The site on Na(+)-translocating NADH-quinone reductase subunit F from Flavobacteriaceae posed a problem of mixed chemistry: a binder had to cover aromatic and aliphatic side chains on a helix while accommodating the lysines beside them. The binder was a 121-residue nanobody. All structures and binding effects here were predicted by computation, and none was measured.

Target sequence: MTTIFPIRLERALSKLYAAFSDGSLHPGCCTACAVGTICDNKDMWKHMTDAHGSLILNYVGKVNEAFGKRFYGYLPSELLQIEAVFLRACGYELPISRCSIKPTNPQGDAVMFNGMRAVIHYLCELDEVQDVMDIQEQFLSATAEKRTLNNI

Starting nanobody: EVQLVESGGGLVKPGGSLRLSCAASGFTISLYLWAWFRQAPGKEREFVSAILDSGELVYVDSVKGRFTISRDNAKNSLYLQMNSLRAEDTAVYYCAAKYLGYSSRRKKPYWGQGTLVTVSS

Modelled complex:
């Protein structure tokens, strides 16, 4: 059986895995969150929305969406949804406010693992590719998370 | 048949100015979202400026204060006045139009063939 990933999916997964493995993912950071990682750690939010984690496109985002402009293969609305999936799985209540629920340890191993699992599943769903998270989860555990779990 | 034709590109020194024009035929400019995009060699096409059907003007941050978008409904034309040009503005500039009415998701944007702007020091 041959699984063929669209180029955008393969690149997104590779970047997310690398950031997860080296501990650089941070859900509260505009350049180190899921979308920030997919976008090469650049602050691309101004091209899409006025607030990190928002599902509401700003004027630039609406124009980019209308003309089909993609960032690393994804439409602005798709990137907003990708980030929302990641943040919710990390334990953030959306929309984010002063009173919204947030994880107390946003870079904790369980938080990051839950966020990664959810965002990988959603990325695969976007491209209508069979979710291979169980295979990738085994790989993640063998290289990085397994050592972390053993130290708990 | 809908056509968009850009003109006004050329070679200019840093700090100089150019005015791009886009002539449209086959549709009424006021019913569409109008935009300028640009593509530098080896890079993806990126948004520069737009006029929404509401008349609202939108700019990417890197050109705010330097570029001015406008339209002339009588001539069915879109313009981009580019001032204080920099080397990073070097690109092929594309005029684009998108219908925003019913079934707009089914209608593809129209694109011109592009006009080259070169800013060389």
């Amino acid at each position: 059986m041959t699984t063929i990933f669209p180029i955008r999916l393969e690149r997104a997964l590779s970047k997310l895995y690398a950031a997860f493995s080296d501990g650089s993912l941070h859900p509260g950071c505009c350049t180190a969150c899921a979308v920030g990682t997919i976008c090469d750690n650049k602050d691309m939010w101004k091209h899409m929305t006025d607030a990190h984690g928002s599902l509401i496109l700003n004027y630039v985002g609406k124009v980019n969406e209308a003309f089909g402009k993609r960032f690393y293969g994804y439409l602005p609305s798709e990137l907003l949804q990708i980030e929302a999936v990641f943040l919710r799985a990390c334990g953030y209540e959306l929309p984010i406010s002063r009173c919204s629920i947030k994880p107390t340890n946003p870079q904790g191993d369980a938080v990051m693992f839950n966020g990664m699992r959810a965002v990988i599943h959603y990325l695969c769903e976007l491209d209508e590719v069979q979710d291979v998270m169980d295979i990738q989860e085994q790989f993640l555990s063998a290289t990085a998370e397994k050592r972390t779990l053993n130290n708990i | 048949e809908v056509q968009l034709v850009e003109s006004g590109g050329g070679l200019v020194k840093p700090g100089g100015s150019l005015r791009l024009s886009c002539a449209a035929s086959g549709f009424t400019i006021s019913l569409y979202l109008w935009a300028w995009f640009r593509q530098a060699p080896g890079k993806e096409r990126e948004f520069v400026s737009a006029i929404l059907d509401s008349g609202e003007l939108v700019y990417v941050d890197s050109v705010k204060g330097r570029f001015t978008i406008s339209r002339d409904n009588a001539k069915n034309s879109l313009y981009l006045q580019m001032n204080s040009l920099r080397a990073e503005d070097t690109a092929v500039y594309y005029c684009a139009a998108k219908y925003l009415g019913y079934s707009s998701r089914r209608k593809k944007p129209y694109w011109g063939q592009g006009t080259l702007v070169t800013v060389s020091s």

Numbering ran sequentially along each chain, without an antibody scheme. In the starting design, the first baseline, target Phe67 was surrounded by binder Leu33, Ala35, Phe37, Ala96, Lys98, Pro109 and Trp111. The binder's CDR2 and framework Phe47 covered target Tyr59, Val60 and Val63, while binder Glu44 and Arg45 made polar contacts with target Lys69.

As a result of the first replacement, p.Lys98Tyr in CDR3, predicted affinity decreased sharply. The lysine had rested against target Ala66 and Phe67, presumably through its flexible hydrocarbon stem. The variant could not be placed reliably, so a poor fit for the rigid ring was only an inference.

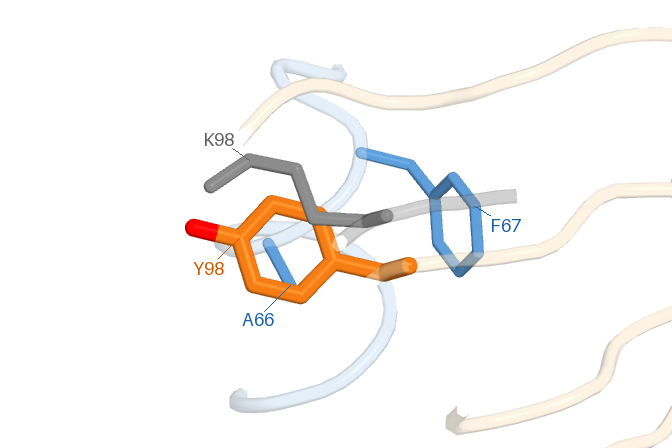
The p.Lys98Tyr replacement, with the old side chain gray, the new one orange and target Ala66 and Phe67 blue. Dashes in these pictures mark polar contacts in a single prediction; the text follows the consensus of the predictions, so the two can differ.

The p.Leu33Asp variant, altered in CDR1, was predicted to bind far less strongly. Leucine had covered target Val63 and Phe67, whereas aspartate yielded no dependable pose. Burying a carboxylate against these nonpolar groups probably cost hydration without offering a partner in return.

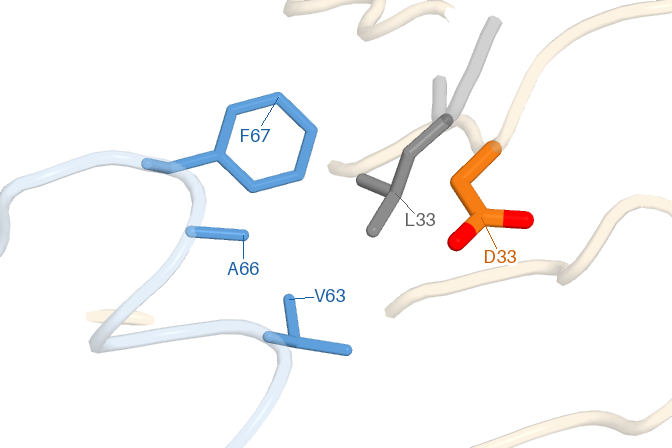
The p.Leu33Asp replacement beside target Val63, Ala66 and Phe67.

When p.Ala97Phe was introduced in CDR3, the computed verdict was severe impairment. Alanine had only grazed target Phe67, and with phenylalanine the binding arrangement became uncertain. Being near the target's ring apparently did not mean there was room for another.

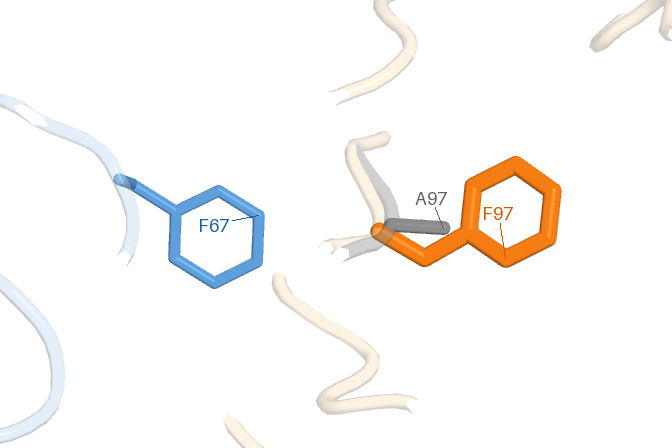
The p.Ala97Phe variant overlaid on the earlier pose, with target Phe67.

Basically, p.Leu52Glu in CDR2 pushed predicted binding downward. Leucine had lain against target Tyr59, and no trustworthy contacts could be assigned to glutamate. A charged group was probably a poorer cover for the tyrosine ring than a branched hydrocarbon.

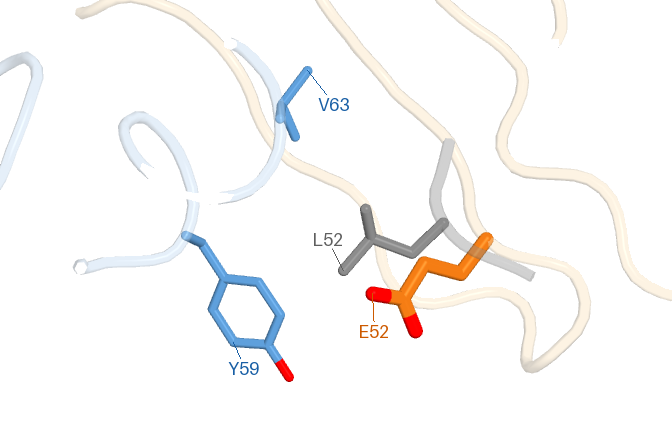
The p.Leu52Glu replacement near target Tyr59 and Val63.

As a result of p.Ala35Thr in CDR1, modelled affinity decreased. The alanine methyl had formed part of the wall around target Phe67. The variant's placement was unresolved, but threonine's added bulk and hydroxyl may have suited that nonpolar enclosure poorly.

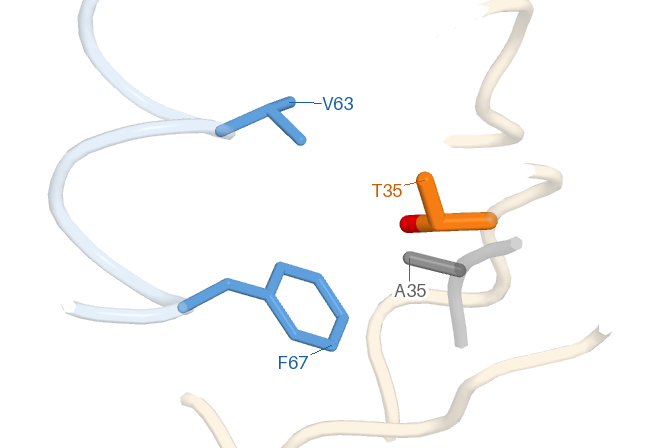
The p.Ala35Thr replacement with target Val63 and Phe67.

The CDR3 variant p.Lys98Phe was expected to bind much less strongly. Lysine's contacts with target Ala66 and Phe67 again gave way to an uncertain pose. Since phenylalanine fared like tyrosine, the shared ring or the lost charge was a likelier cause than tyrosine's hydroxyl.

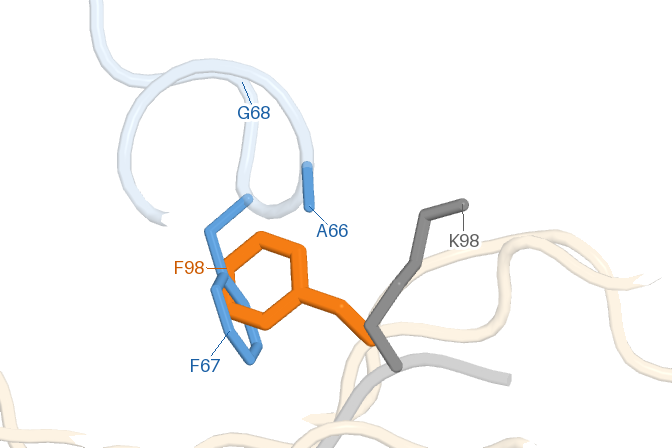
The p.Lys98Phe variant overlaid on the earlier pose, with target Ala66, Phe67 and Gly68.

With p.Ala50Glu introduced in CDR2, the predicted verdict was impairment. Alanine had sat against target Val63, while the glutamate variant found no convincing fit. Both extra length and charge could have been unwelcome beside the valine, and this step did not separate them.

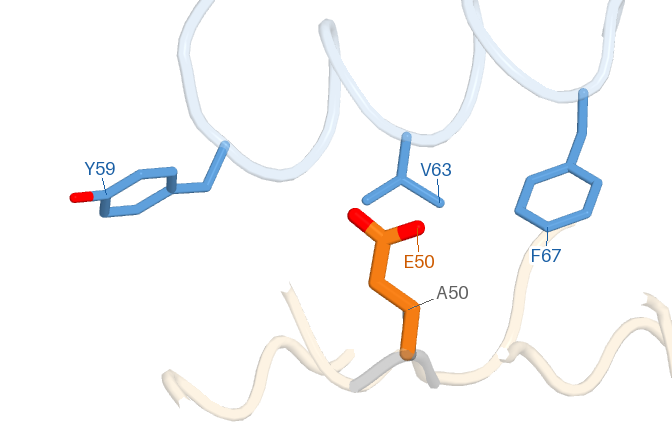
The p.Ala50Glu variant overlaid on the earlier pose, with target Tyr59, Val63 and Phe67.

In essence, p.Glu56Arg in CDR2 pushed computed binding upward, and the variant became the baseline. Like glutamate, arginine leaned on target Tyr59, and elsewhere binder Asp61 gained a hydrogen bond to target His47. A flat, positive guanidinium group generally suits an aromatic ring better than a carboxylate does, although the new bond may also have contributed.

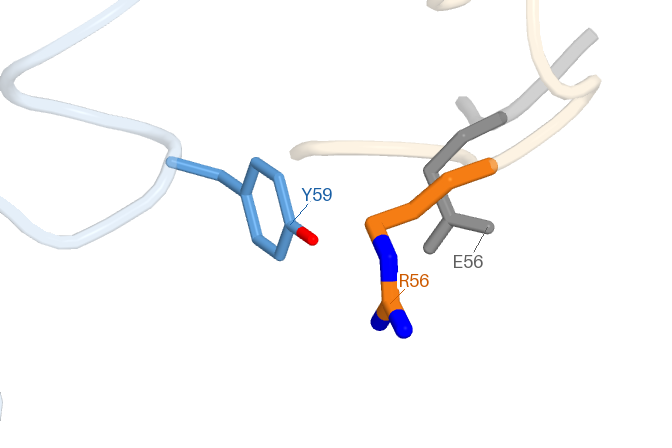
The p.Glu56Arg replacement beside target Tyr59.

As a result of p.Val58Lys in CDR2, predicted affinity fell far below that of the new baseline. Valine had spanned target Tyr59 and Val60, but lysine left the complex poorly defined. This spot seemed to favor a compact hydrophobic group over a long, charged one.

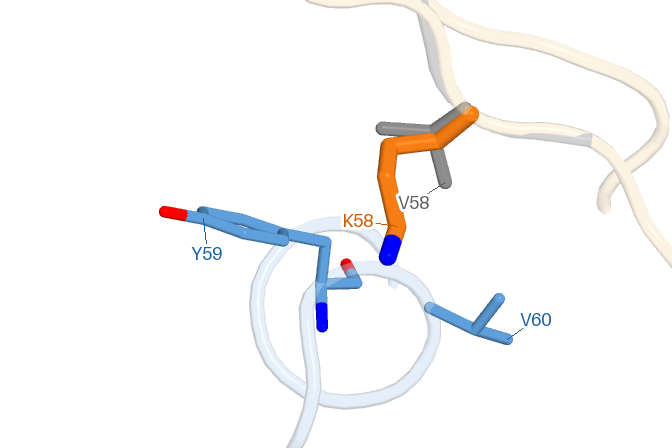
The p.Val58Lys variant overlaid on the earlier pose, with target Tyr59 and Val60.

The CDR1 variant p.Leu33Trp was predicted to bind more strongly and became the baseline, carrying Arg56 with it. Tryptophan kept leucine's contacts with target Val63 and Phe67 and also reached Lys62 and Ala66. Its broad indole probably helped by covering more of two neighboring helical turns.

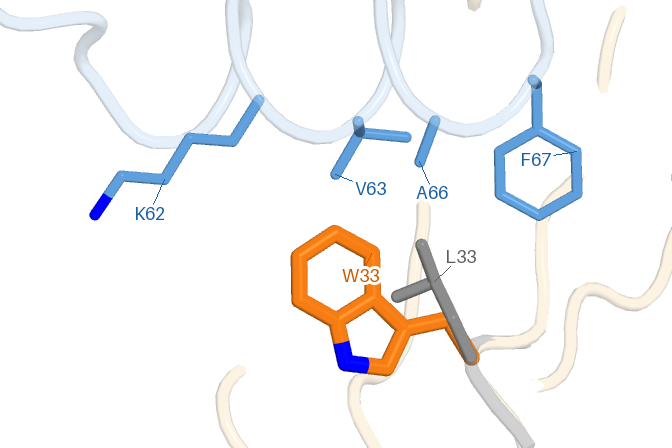
The p.Leu33Trp replacement with target Lys62, Val63, Ala66 and Phe67.

When p.Lys98Phe was introduced into this baseline, the modelled verdict was severe impairment. The nanobody adopted another pose, in which residue 98 met target Met133 and Ile135 instead of Ala66 and Phe67. Binder Trp33 and Arg56 had evidently not made a ring acceptable at this CDR3 position.

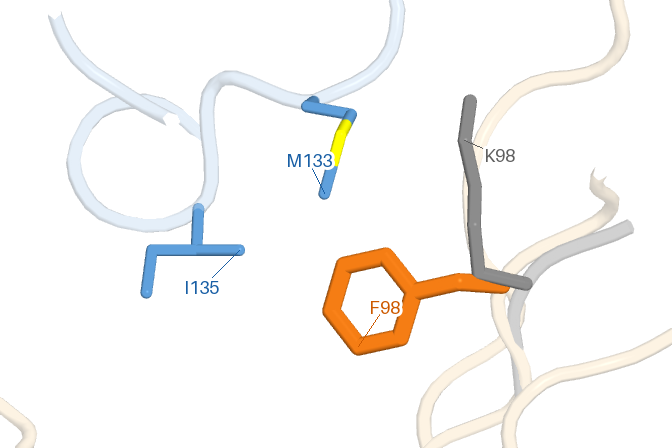
The p.Lys98Phe replacement near target Met133 and Ile135, with the old binder overlaid on the new pose.

Basically, p.Trp33Ile in CDR1 pushed predicted binding steeply downward. The pose shifted, and isoleucine retained only target Phe67, giving up Lys62, Val63 and Ala66. Together with the leucine and aspartate results, this suggested that the position rewarded reach and shape as well as hydrophobicity.

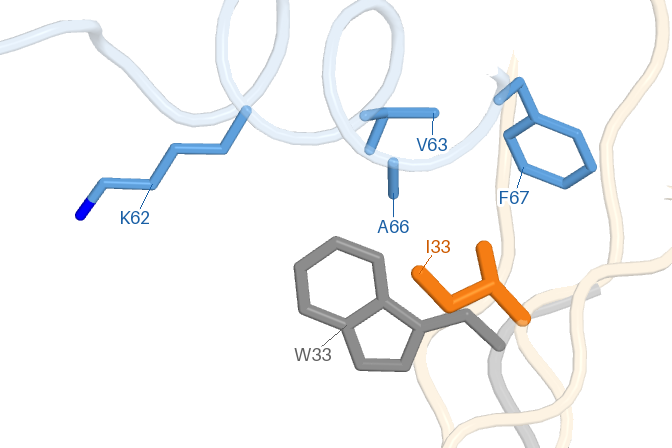
The p.Trp33Ile replacement with target Lys62, Val63, Ala66 and Phe67.

After p.Ile29Val in CDR1, computed affinity roughly held, and the baseline kept isoleucine. Neither side chain touched the target consistently, which probably explained why removing one carbon mattered so little.

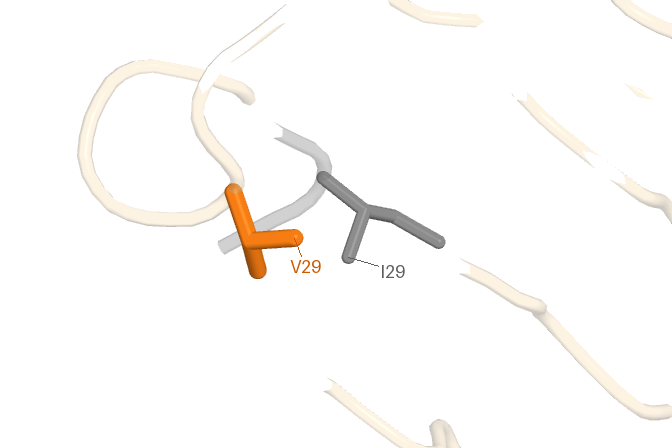
The p.Ile29Val replacement, with no target residue near enough to draw.

The CDR3 variant p.Ala97His was expected to bind far less strongly. Alanine's light touch on target Phe67 disappeared, and histidine found no lasting partner in a different pose. As with phenylalanine here, a bulky side chain may have disturbed the base of the loop.

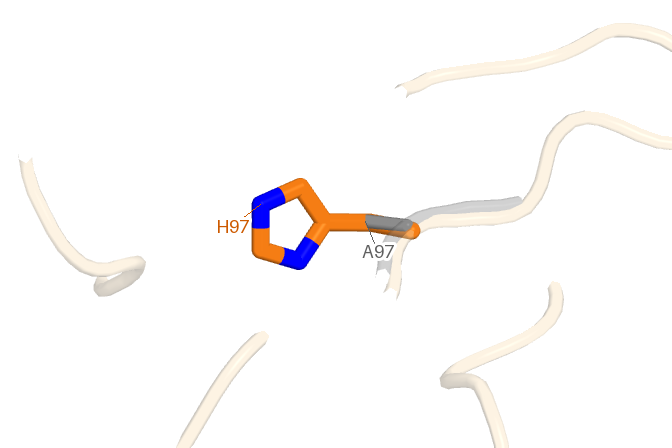
The p.Ala97His replacement, with the old binder overlaid on the new pose and no target residue in range.

Once p.Arg56Ile was introduced in CDR2, the predicted verdict was a large impairment. In this baseline, arginine had both lain against target Tyr59 and hydrogen-bonded to it. Isoleucine met target Phe113 in a shifted pose, and binder Trp111 lost target Phe67. Merely being rid of the original negative charge therefore seemed insufficient to explain arginine's advantage.

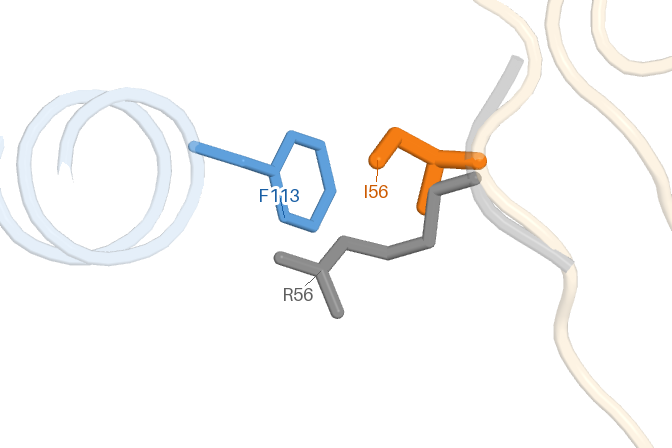
The p.Arg56Ile replacement near target Phe113, with the old binder overlaid on the new pose.

In effect, p.Leu100Thr in CDR3 pushed modelled binding neither way, and leucine stayed in the baseline. Neither residue engaged the target steadily, so the smaller, more polar side chain presumably had little to disrupt.

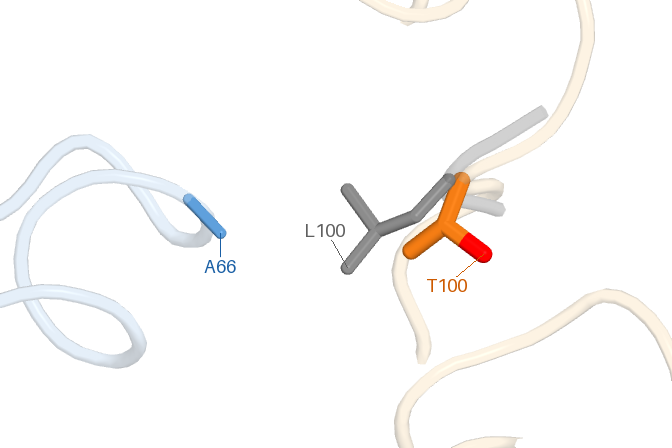
The p.Leu100Thr replacement with target Ala66.

As a result of p.Pro109Val in CDR3, predicted affinity decreased greatly. Proline had bordered target Phe67, whereas valine made no persistent contact and the nanobody shifted. Binder Trp33 lost target Lys62, binder Arg56 lost its hydrogen bond to target Tyr59, and binder Trp111 left target Phe67. Proline's constrained backbone may thus have helped position the wider interface.

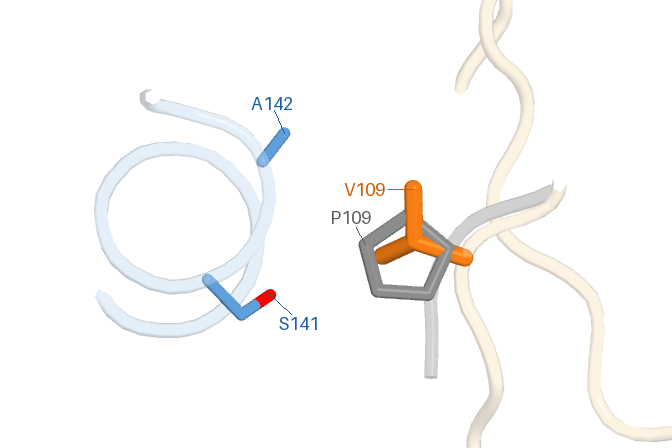
The p.Pro109Val replacement near target Ser141 and Ala142, with the old binder overlaid on the new pose.

The best design in the series combined p.Glu56Arg and p.Leu33Trp. Its predicted binding ranked far above that of the starting nanobody, although confidence in the modelled interface was only moderate.

Final nanobody: EVQLVESGGGLVKPGGSLRLSCAASGFTISLYWWAWFRQAPGKEREFVSAILDSGRLVYVDSVKGRFTISRDNAKNSLYLQMNSLRAEDTAVYYCAAKYLGYSSRRKKPYWGQGTLVTVSS

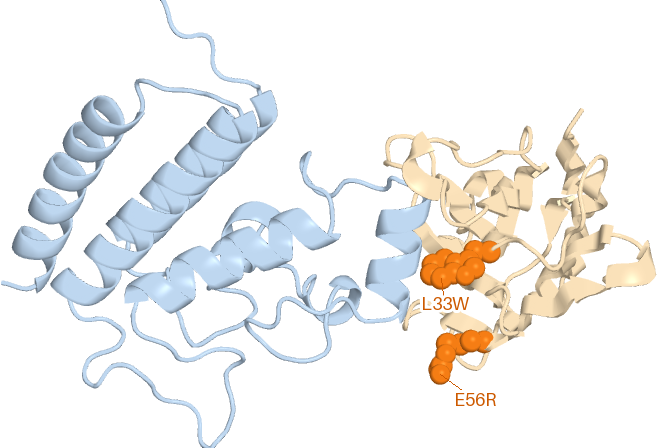
The whole final complex, with the target pale blue, the binder pale orange and the changed side chains, Trp33 and Arg56, as orange spheres.

Overall, the predictions favored a close, largely nonpolar enclosure for target Phe67. On the binder, that meant a broad aromatic at position 33, small alanines at 35 and 97, lysine at 98 and proline at 109. Around target Tyr59, Val60 and Val63, they favored binder arginine at 56 and uncharged aliphatic residues at 50, 52 and 58. Binder Phe37, Phe47, Ala96 and Trp111 completed the nonpolar surface, while Glu44 formed a salt bridge and Arg45 a backbone hydrogen bond with target Lys69, but none of these was varied.

Binder positions 29 and 100 each tolerated the one replacement tried. The changes to avoid, by these predictions, were new charges against the hydrophobic face of the helix, rings at binder positions 97 and 98, extra bulk at 35, and trading binder Trp33, Arg56 or Pro109 for a branched aliphatic side chain.